Student: The target is the translesion error-prone DNA polymerase V autoproteolytic subunit from Pantoea.

Target sequence: MSFHENEMLPDDTELTAFKRLKPKGFPSPANDYQESGIDLNKLLVGKAASTYFLRVEGDSMIEAQIYDGDLLIVDSSQIAGHGDVVIAAVDGEYKVRNLVEHPRLSLVAMNPAYRPIYINDATPLHIFGVVTYIISPAASRRNVRPG

Starting minibinder: PSQEYINEVLIDIVSFAVIFYREELKEEFGGHEFEIIGANVKYRVDDDDNLFVLAKLYFLNLDTGEIEIVPFRARAKLKN

Folding the sequences together gives this model.
Amino acid sequence: MSFHENEMLPDDTELTAFKRLKPKGFPSPANDYQESGIDLNKLLVGKAASTYFLRVEGDSMIEAQIYDGDLLIVDSSQIAGHGDVVIAAVDGEYKVRNLVEHPRLSLVAMNPAYRPIYINDATPLHIFGVVTYIISPAASRRNVRPG
Amino acid sequence: PSQEYINEVLIDIVSFAVIFYREELKEEFGGHEFEIIGANVKYRVDDDDNLFVLAKLYFLNLDTGEIEIVPFRARAKLKN
Repeated sequence: MSFHENEMLPDDTELTAFKRLKPKGFPSPANDYQESGIDLNKLLVGKAASTYFLRVEGDSMIEAQIYDGDLLIVDSSQIAGHGDVVIAAVDGEYKVRNLVEHPRLSLVAMNPAYRPIYINDATPLHIFGVVTYIISPAASRRNVRPG
Repeated sequence: PSQEYINEVLIDIVSFAVIFYREELKEEFGGHEFEIIGANVKYRVDDDDNLFVLAKLYFLNLDTGEIEIVPFRARAKLKN
């Protein structure tokens, strides 16, 4: 079963800059692996109202490593192209699919159990947005006391 | 893709994860307020310009003073 959009995005998806807190006892600021430092002052500055959070339900995209429970970040302002993962409306339902423009315009599930949806006059294409980021559920969450 | 662009995408990903997990934590803790105080991020880019992210978010529970560590993974296709 494809993605459901019954879940409302929270009001604070209309993004404001987070104020960076200079953390006291910041957990290990360097790791021994190649890590990227994130400047917390830059978080959420200028995020567009065209961004949506959608939770994956079902298995239509498992060969693209998009699994049930994943969080999709969707940009409704982007123009989708060949190979993009899109949220598309087909027959009154929203679906997560790979957009294929060649050789035939279609919405393709990344799971062989699902047949392609071919786009024509009887089945017009309506793209809600392009999936820009896929955020997967974490391993075990941990609670720690401040140092 | 340039390092500057990669950094912008990483900031975006972390930003959206913070928004989402802050609300998840608030619901889990019955309305406690959380503030992001740190993030550890590792990433790689493959030959097809796919970005893969392993991250931990550090949230301060403003009601208890304890820290919640939220690990997550993320992916993006880099288009520049």

Tutor: All structures and effects on binding here are computed predictions, and none has been tested by experiment.

Student: Does L10T+I13Y+I67S in the binder help or hurt?

Tutor: It is predicted to hurt badly, leaving no reliable pose. In the starting design, L10 has no lasting target contact and I13 rests on target Y133. I67 lies against target V144 and P146, with backbone hydrogen bonds to N143 and V144. Serine would give up nonpolar surface and tyrosine might crowd its site, but the three changes cannot be judged separately.

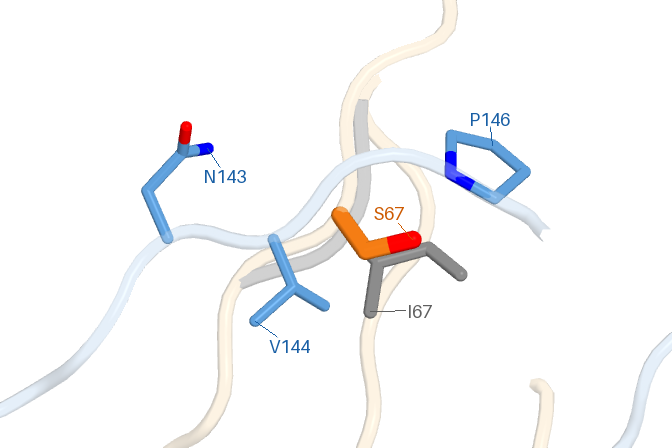
I67S laid onto the earlier pose near target N143, V144 and P146, with the old side chain gray, the new one orange and target residues blue. Each close-up shows one of several predicted models, with close polar atoms joined by dashes; the text counts only contacts that most of the models share.

Student: Does L54I hurt binding?

Tutor: No, predicted binding is essentially unchanged. Neither side chain at this position on the binder's second strand holds a target contact. The pose shifts, and the binder loses I67's hydrogen bond to target N143 and I69's contact with target R142, at no evident cost.

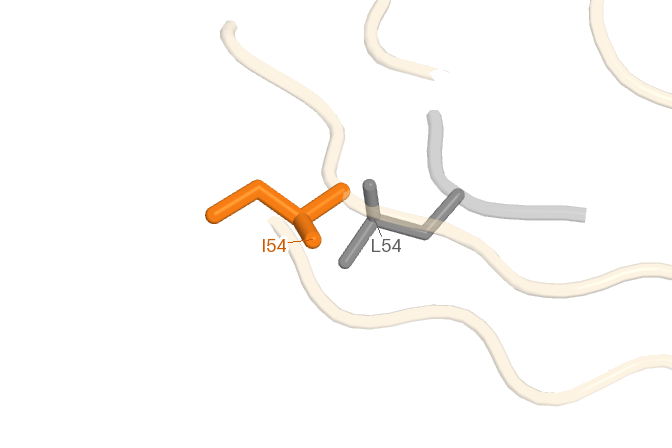
L54I, with no target residue near enough to draw.

Student: Is it correct that F20Y outperforms the best design so far?

Tutor: No, its predicted performance is on par. The ring, on the binder's first helix, still sits against target F53 and L71. The added hydroxyl hydrogen-bonds to target R55, but that bond alone brings no clear benefit.

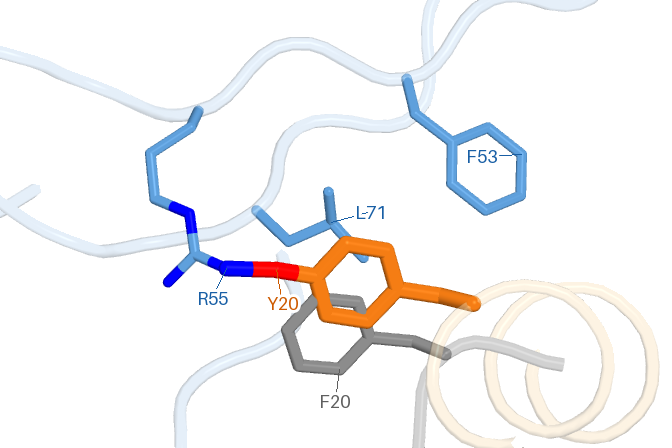
F20Y beside target F53, R55 and L71.

Student: Does S15L+E35F+P71M tend to improve or spoil binding?

Tutor: It tends to spoil it in the predictions. Binder S15 touches target L43 and L44, while leucine keeps only L43. Binder E35 grazes target K19, and phenylalanine finds no stable partner. P71M trades packing on target A139 and S140 for a backbone hydrogen bond with A138. The pose also moves, so the cause is unclear.

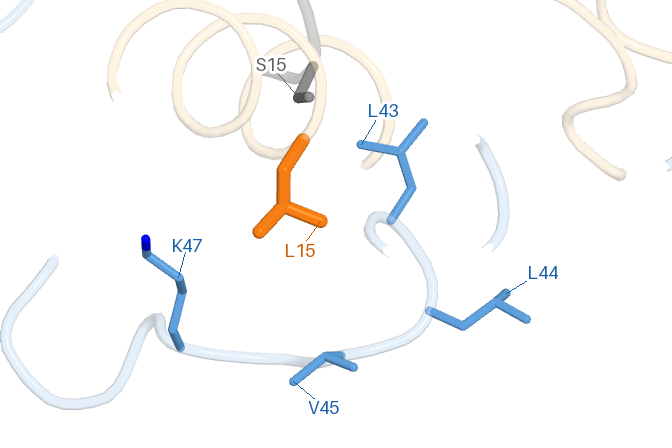
S15L beside target L43, L44, V45 and K47.

Student: Will D12I+V41Y+R75V let the binder engage the target more strongly?

Tutor: No, it is expected to bind far less strongly, and no dependable pose emerges. Binder D12 has a salt bridge to target K47 and a hydrogen bond to Y133, while V41 only brushes target E35 and I38. Binder R75 hydrogen-bonds to the backbone of target A64 and Q65 and pairs backbones with I134. Isoleucine and valine cannot make side-chain hydrogen bonds, a plausible cost, though the bulkier tyrosine could also matter.

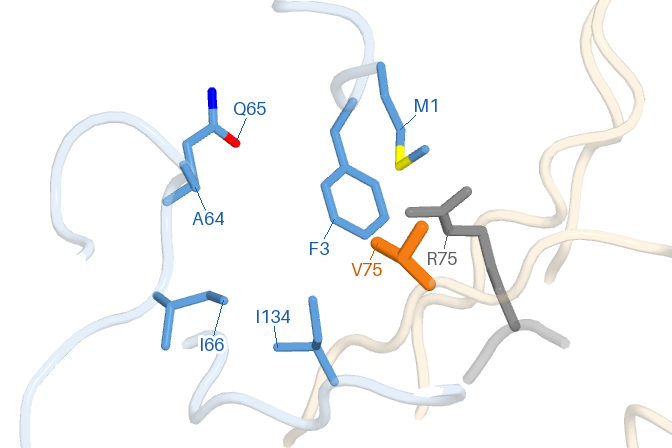
R75V near target A64, Q65, I66 and I134.

Student: What is the net effect of Y58W on binding?

Tutor: No net effect is predicted. Neither ring, on the binder's second strand, settles against the target. The pose shifts and binder K79 loses its salt bridge to target D84, apparently without much consequence.

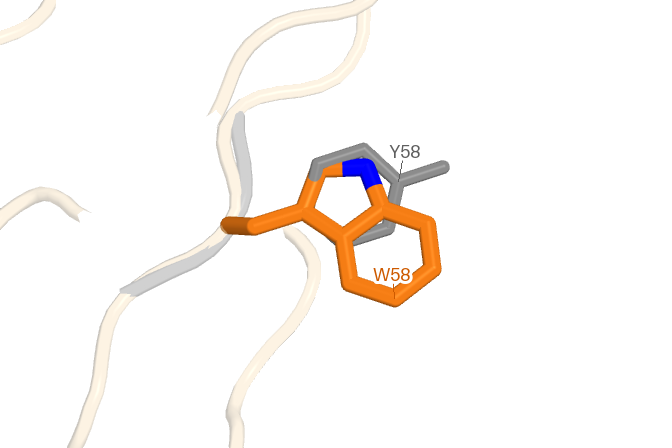
Y58W, with the old binder laid onto the new pose and no target residue near enough to draw.

Student: Does I11W+N40T help or hurt?

Tutor: Neither, by prediction. Binder I11 nestles against target I38 and L43, whereas tryptophan just skims L40. N40T loses a glancing contact with target E35, and in the shifted pose binder E68 loses its salt bridge to target R141 and its packing on N143. These contacts seem dispensable.

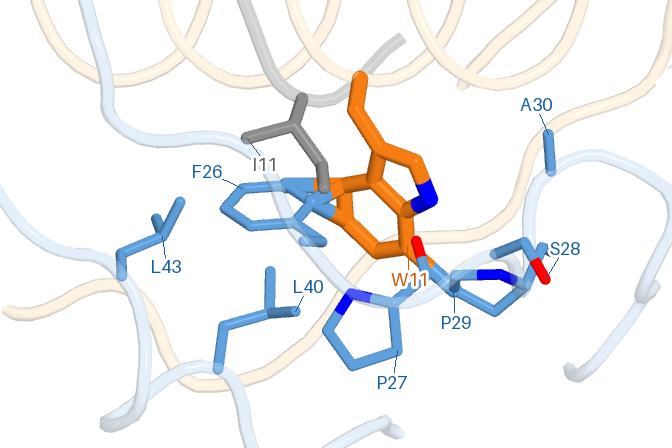
I11W with nearby target residues, including F26, L40 and L43.

Student: Does I13W+R75N hurt binding?

Tutor: Yes, predicted binding suffers heavily, with no trustworthy pose. Tryptophan may be too large where binder I13 meets target Y133, and asparagine may be too short to reach the target backbone at A64 and Q65 as arginine does. Each position has now figured in two severe losses, but never alone.

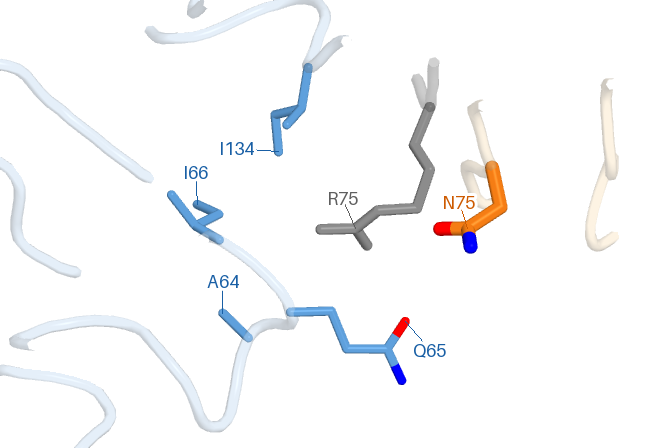
R75N near target A64, Q65, I66 and I134.

Student: Is it correct that F20Y+K42L outperforms the best design so far?

Tutor: Correct, it is predicted to bind better and becomes the best design so far. Binder Y20 again adds a hydrogen bond to target R55. On the first strand, binder K42 touches target Y33, and leucine touches both Y33 and E35. The pose shifts so that binder V41 meets target S36 and binder Y43 pairs backbones with target Q34, while binder I19 leaves target L44 and binder I69 leaves target R142.

Since F20Y alone is neutral, K42L probably makes the difference, perhaps with help from Y20. An uncharged, nonpolar side chain may let this strand settle along the target's loop.

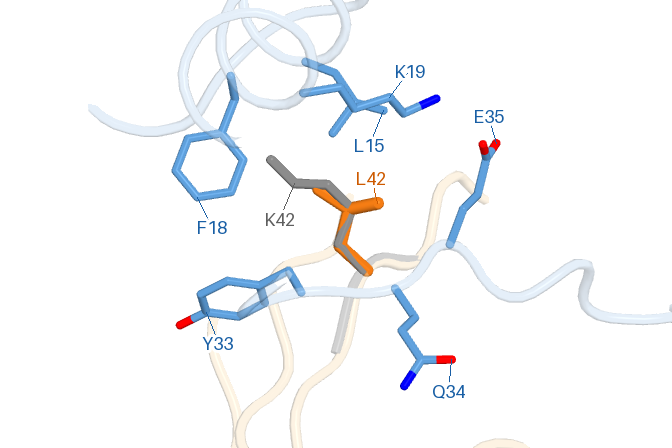
K42L near target Y33, Q34 and E35, with the old binder laid onto the new pose.

Student: With both changes kept, does N7Q tend to improve or spoil binding?

Tutor: It tends to improve predicted binding, and it is carried forward. N7, early in the binder's first helix, has no regular partner, but glutamine hydrogen-bonds to target S36. Its extra methylene probably gives the amide the reach it needs. Binder I19 also picks up target V45.

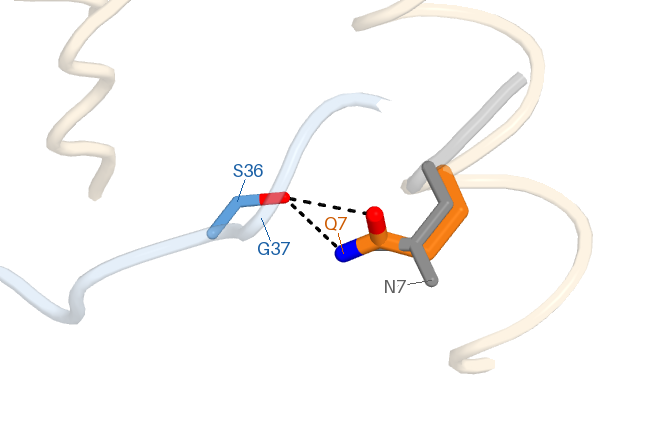
N7Q beside target S36 and G37.

Student: Will F16L let the binder engage the target more strongly?

Tutor: No, about as strongly, the predictions say. Binder F16 lies against target L44, K47, T51, F53, I73 and Y133. Leucine keeps all but L44 and K47, while binder I19 trades target V45 for K47. This largely nonpolar patch seems to accept a hydrophobic side chain without a ring, and F16 stays.

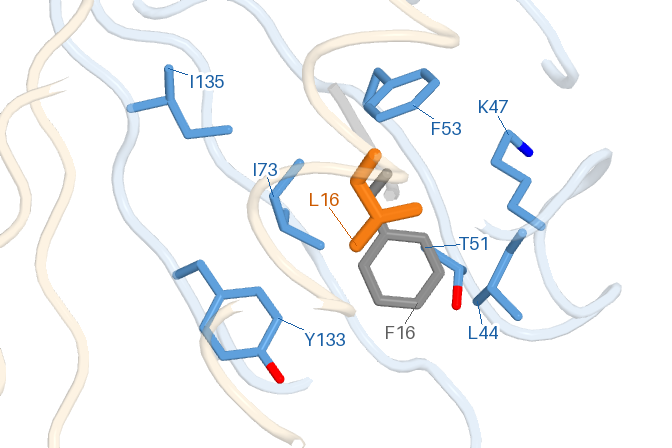
F16L among target L44, K47, T51, F53, I73 and Y133.

Student: What is the net effect of L42I+R73N?

Tutor: A net loss in predicted binding. Isoleucine keeps target Y33 and E35 and adds Q34, and asparagine retains R73's backbone pairing with target S136. The pose shifts, bringing binder L54 onto target F26 and taking binder I19 off target V45 and G46. The changed residues' own contacts do not explain the loss.

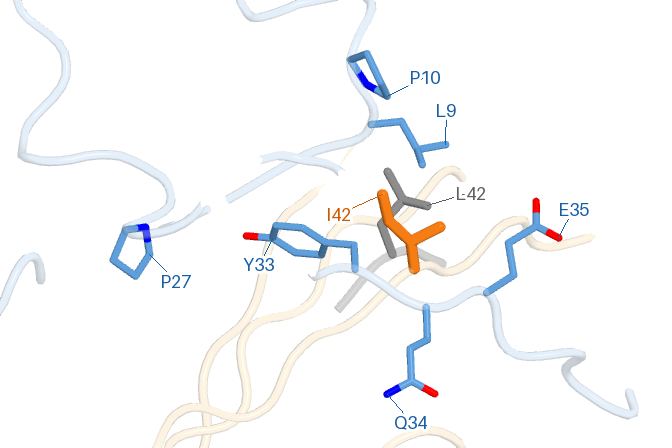
L42I near target Y33, Q34 and E35.

Student: Does A39V help or hurt?

Tutor: It hurts in the model. A39, on the binder's first strand, has no settled contact, and valine reaches target I38. But the pose moves, separating binder V14 from that same I38 and binder I19 from target V45 and G46. The extra bulk may win a strand contact at the helix's expense.

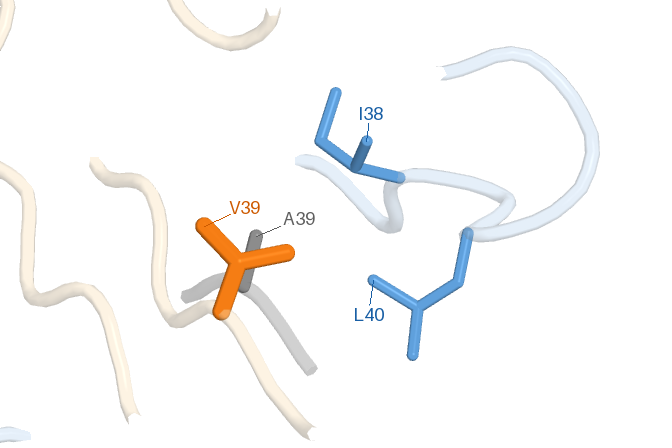
A39V beside target I38 and L40.

Student: Does F72I hurt binding?

Tutor: Yes, it is predicted to hurt. Both side chains, on the binder's third strand, lean on target I135, and the shifted pose even adds a contact between binder Y58 and target P23. The contacts give no clear reason, though the broad ring may fill this space better than isoleucine.

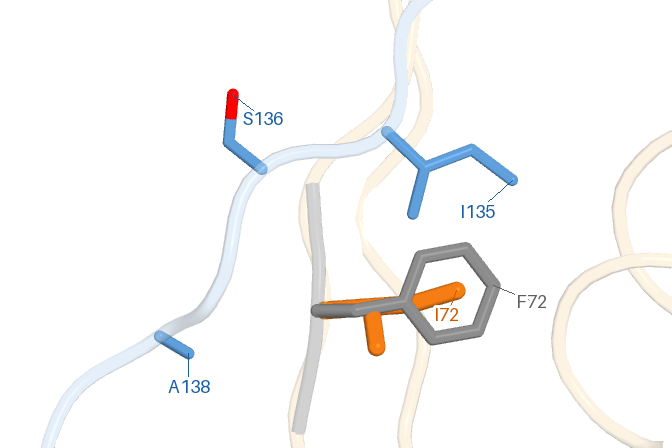
F72I near target I135, S136 and A138, with the old binder laid onto the new pose.

Student: Is it correct that I11V outperforms the best design so far?

Tutor: No, the two are predicted to be on par. In the current pose, binder I11 rests on target K42, and valine does the same, so the extra methyl group appears unnecessary.

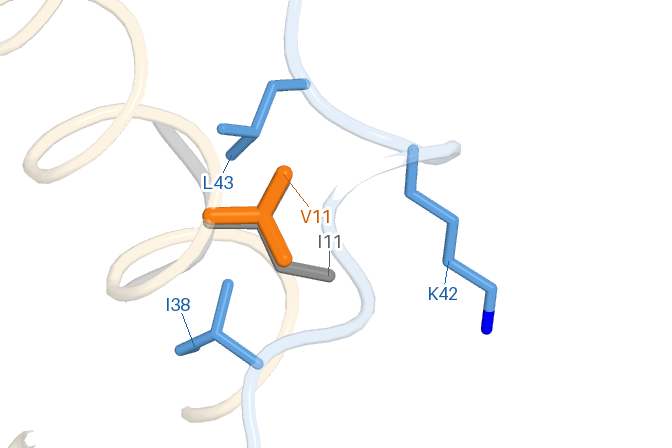
I11V near target I38, K42 and L43.

Student: Does L42F tend to improve or spoil binding?

Tutor: It seems to do neither in the predictions. Phenylalanine keeps leucine's contacts with target Y33 and E35 and adds Q34. There appears to be room for a ring but no reward for one, so the binder keeps L42.

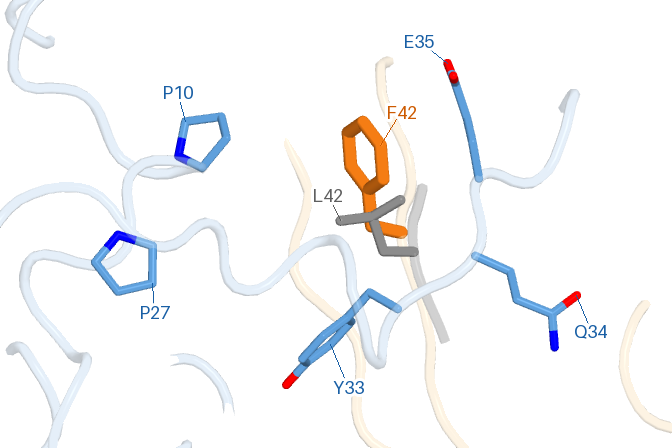
L42F near target Y33, Q34 and E35.

Student: Will E28P+L42I+R73K let the binder engage the target more strongly?

Tutor: No, weaker binding is predicted. Binder E28 grazes the target's first three residues, while proline makes no lasting contact and could disturb the helix. Isoleucine adds target F26, P29 and Q34. Lysine keeps the backbone pairing with target S136 and touches A138, but sits near the like charge of R142. Binder I19 also loses target G46. Both candidates with L42I fare worse, yet both replace R73 too, so the blame remains open.

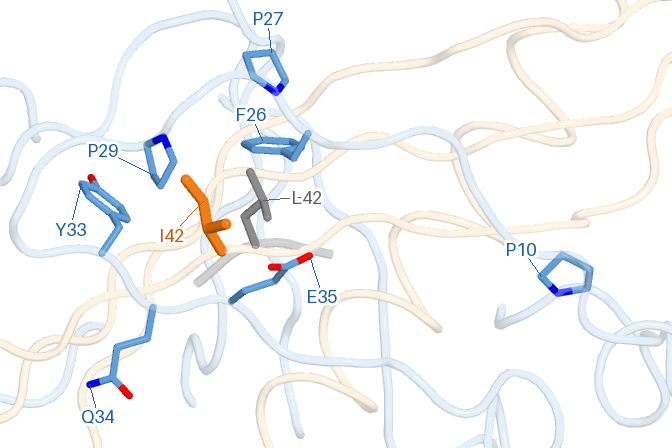
L42I among target F26, P29, Y33, Q34 and E35.

Student: What is the net effect of D12E+E27R+L54I?

Tutor: A net gain in predicted binding, so all three changes are kept. Binder E12 packs against and hydrogen-bonds to target Y133, as D12 does. Binder position 27 has no steady partner with either charge. L54I keeps target Y33 and exchanges P10 for F26, which may suit its branched shape. L54I alone is neutral in the starting design, where it does not reach the target, so that comparison cannot tell us which change matters here.

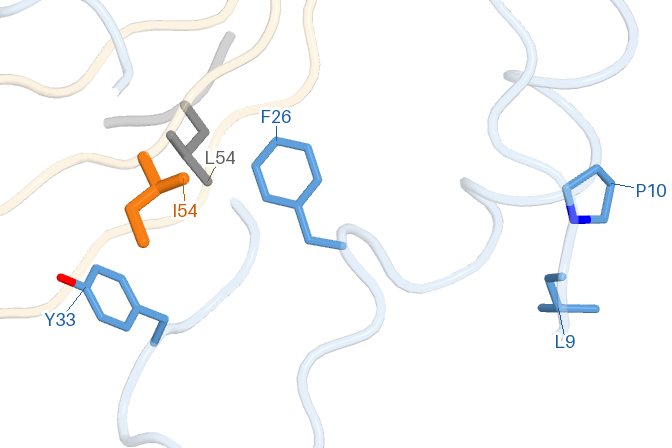
L54I near target L9, P10, F26 and Y33.

Student: Does I11T help or hurt?

Tutor: Neither is predicted, and I11 stays. Threonine still rests on target K42, and binder Q7 gains a hydrogen bond to the backbone of target G37. The position seems tolerant of a small polar side chain as well.

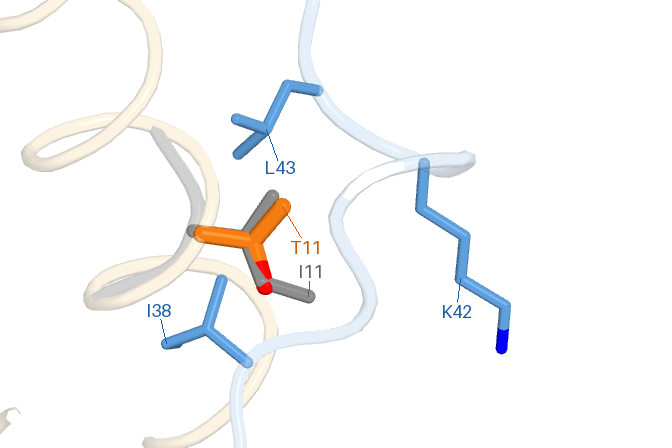
I11T near target I38, K42 and L43.

Student: Which design comes out best overall?

Tutor: The one carrying N7Q+D12E+F20Y+E27R+K42L+L54I. It is predicted to bind far better than the start, and its modelled interface is a confident one.

Final sequence: PSQEYIQEVLIEIVSFAVIYYREELKREFGGHEFEIIGANVLYRVDDDDNLFVIAKLYFLNLDTGEIEIVPFRARAKLKN

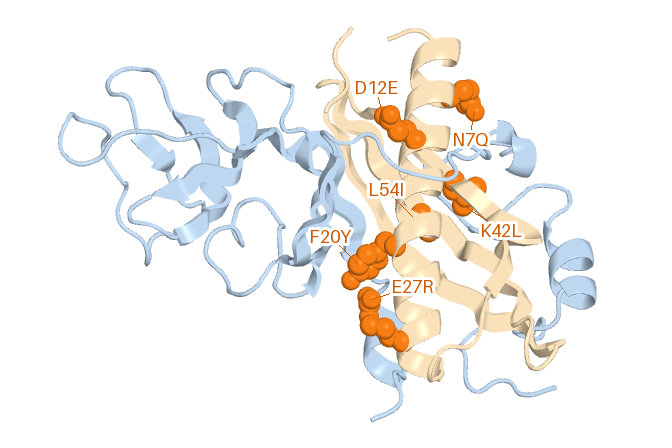
The final complex, with the target pale blue, the binder pale orange and the side chains that differ from the start as orange spheres.

Student: What does this target want from a binder?

Tutor: The predictions favor a helix that covers the target's nonpolar patch, supported by strands that pair with its backbone. On the helix, binder position 16 takes phenylalanine or leucine against target F53, I73 and Y133. V9, I13, V14 and I19 add nonpolar packing, and an aromatic residue at 20 covers target F53 and L71. Around these, the favored design has glutamine at 7 reaching target S36 and an acid at 12 hydrogen-bonding to target Y133.

On the first strand, the predictions favor leucine or phenylalanine at binder position 42 against target Y33, with V41 and Y43 pairing backbones with target S36 and Q34. Binder I54 adds nonpolar contact with target F26 and Y33. On the third strand, they favor keeping F72 on target I135, along with R73 and R75, which pair with target S136 and I134. R75 also reaches the target backbone at A64 and Q65.

They argue against valine at binder position 39 and isoleucine at 72. Large aromatics at 13, shorter side chains at 75, replacements for R73 and isoleucine at 42 are also suspect, although those appear only alongside other changes. Position 11 is forgiving, and an extra contact does not by itself mean better predicted binding, especially when the helix loses contacts in exchange.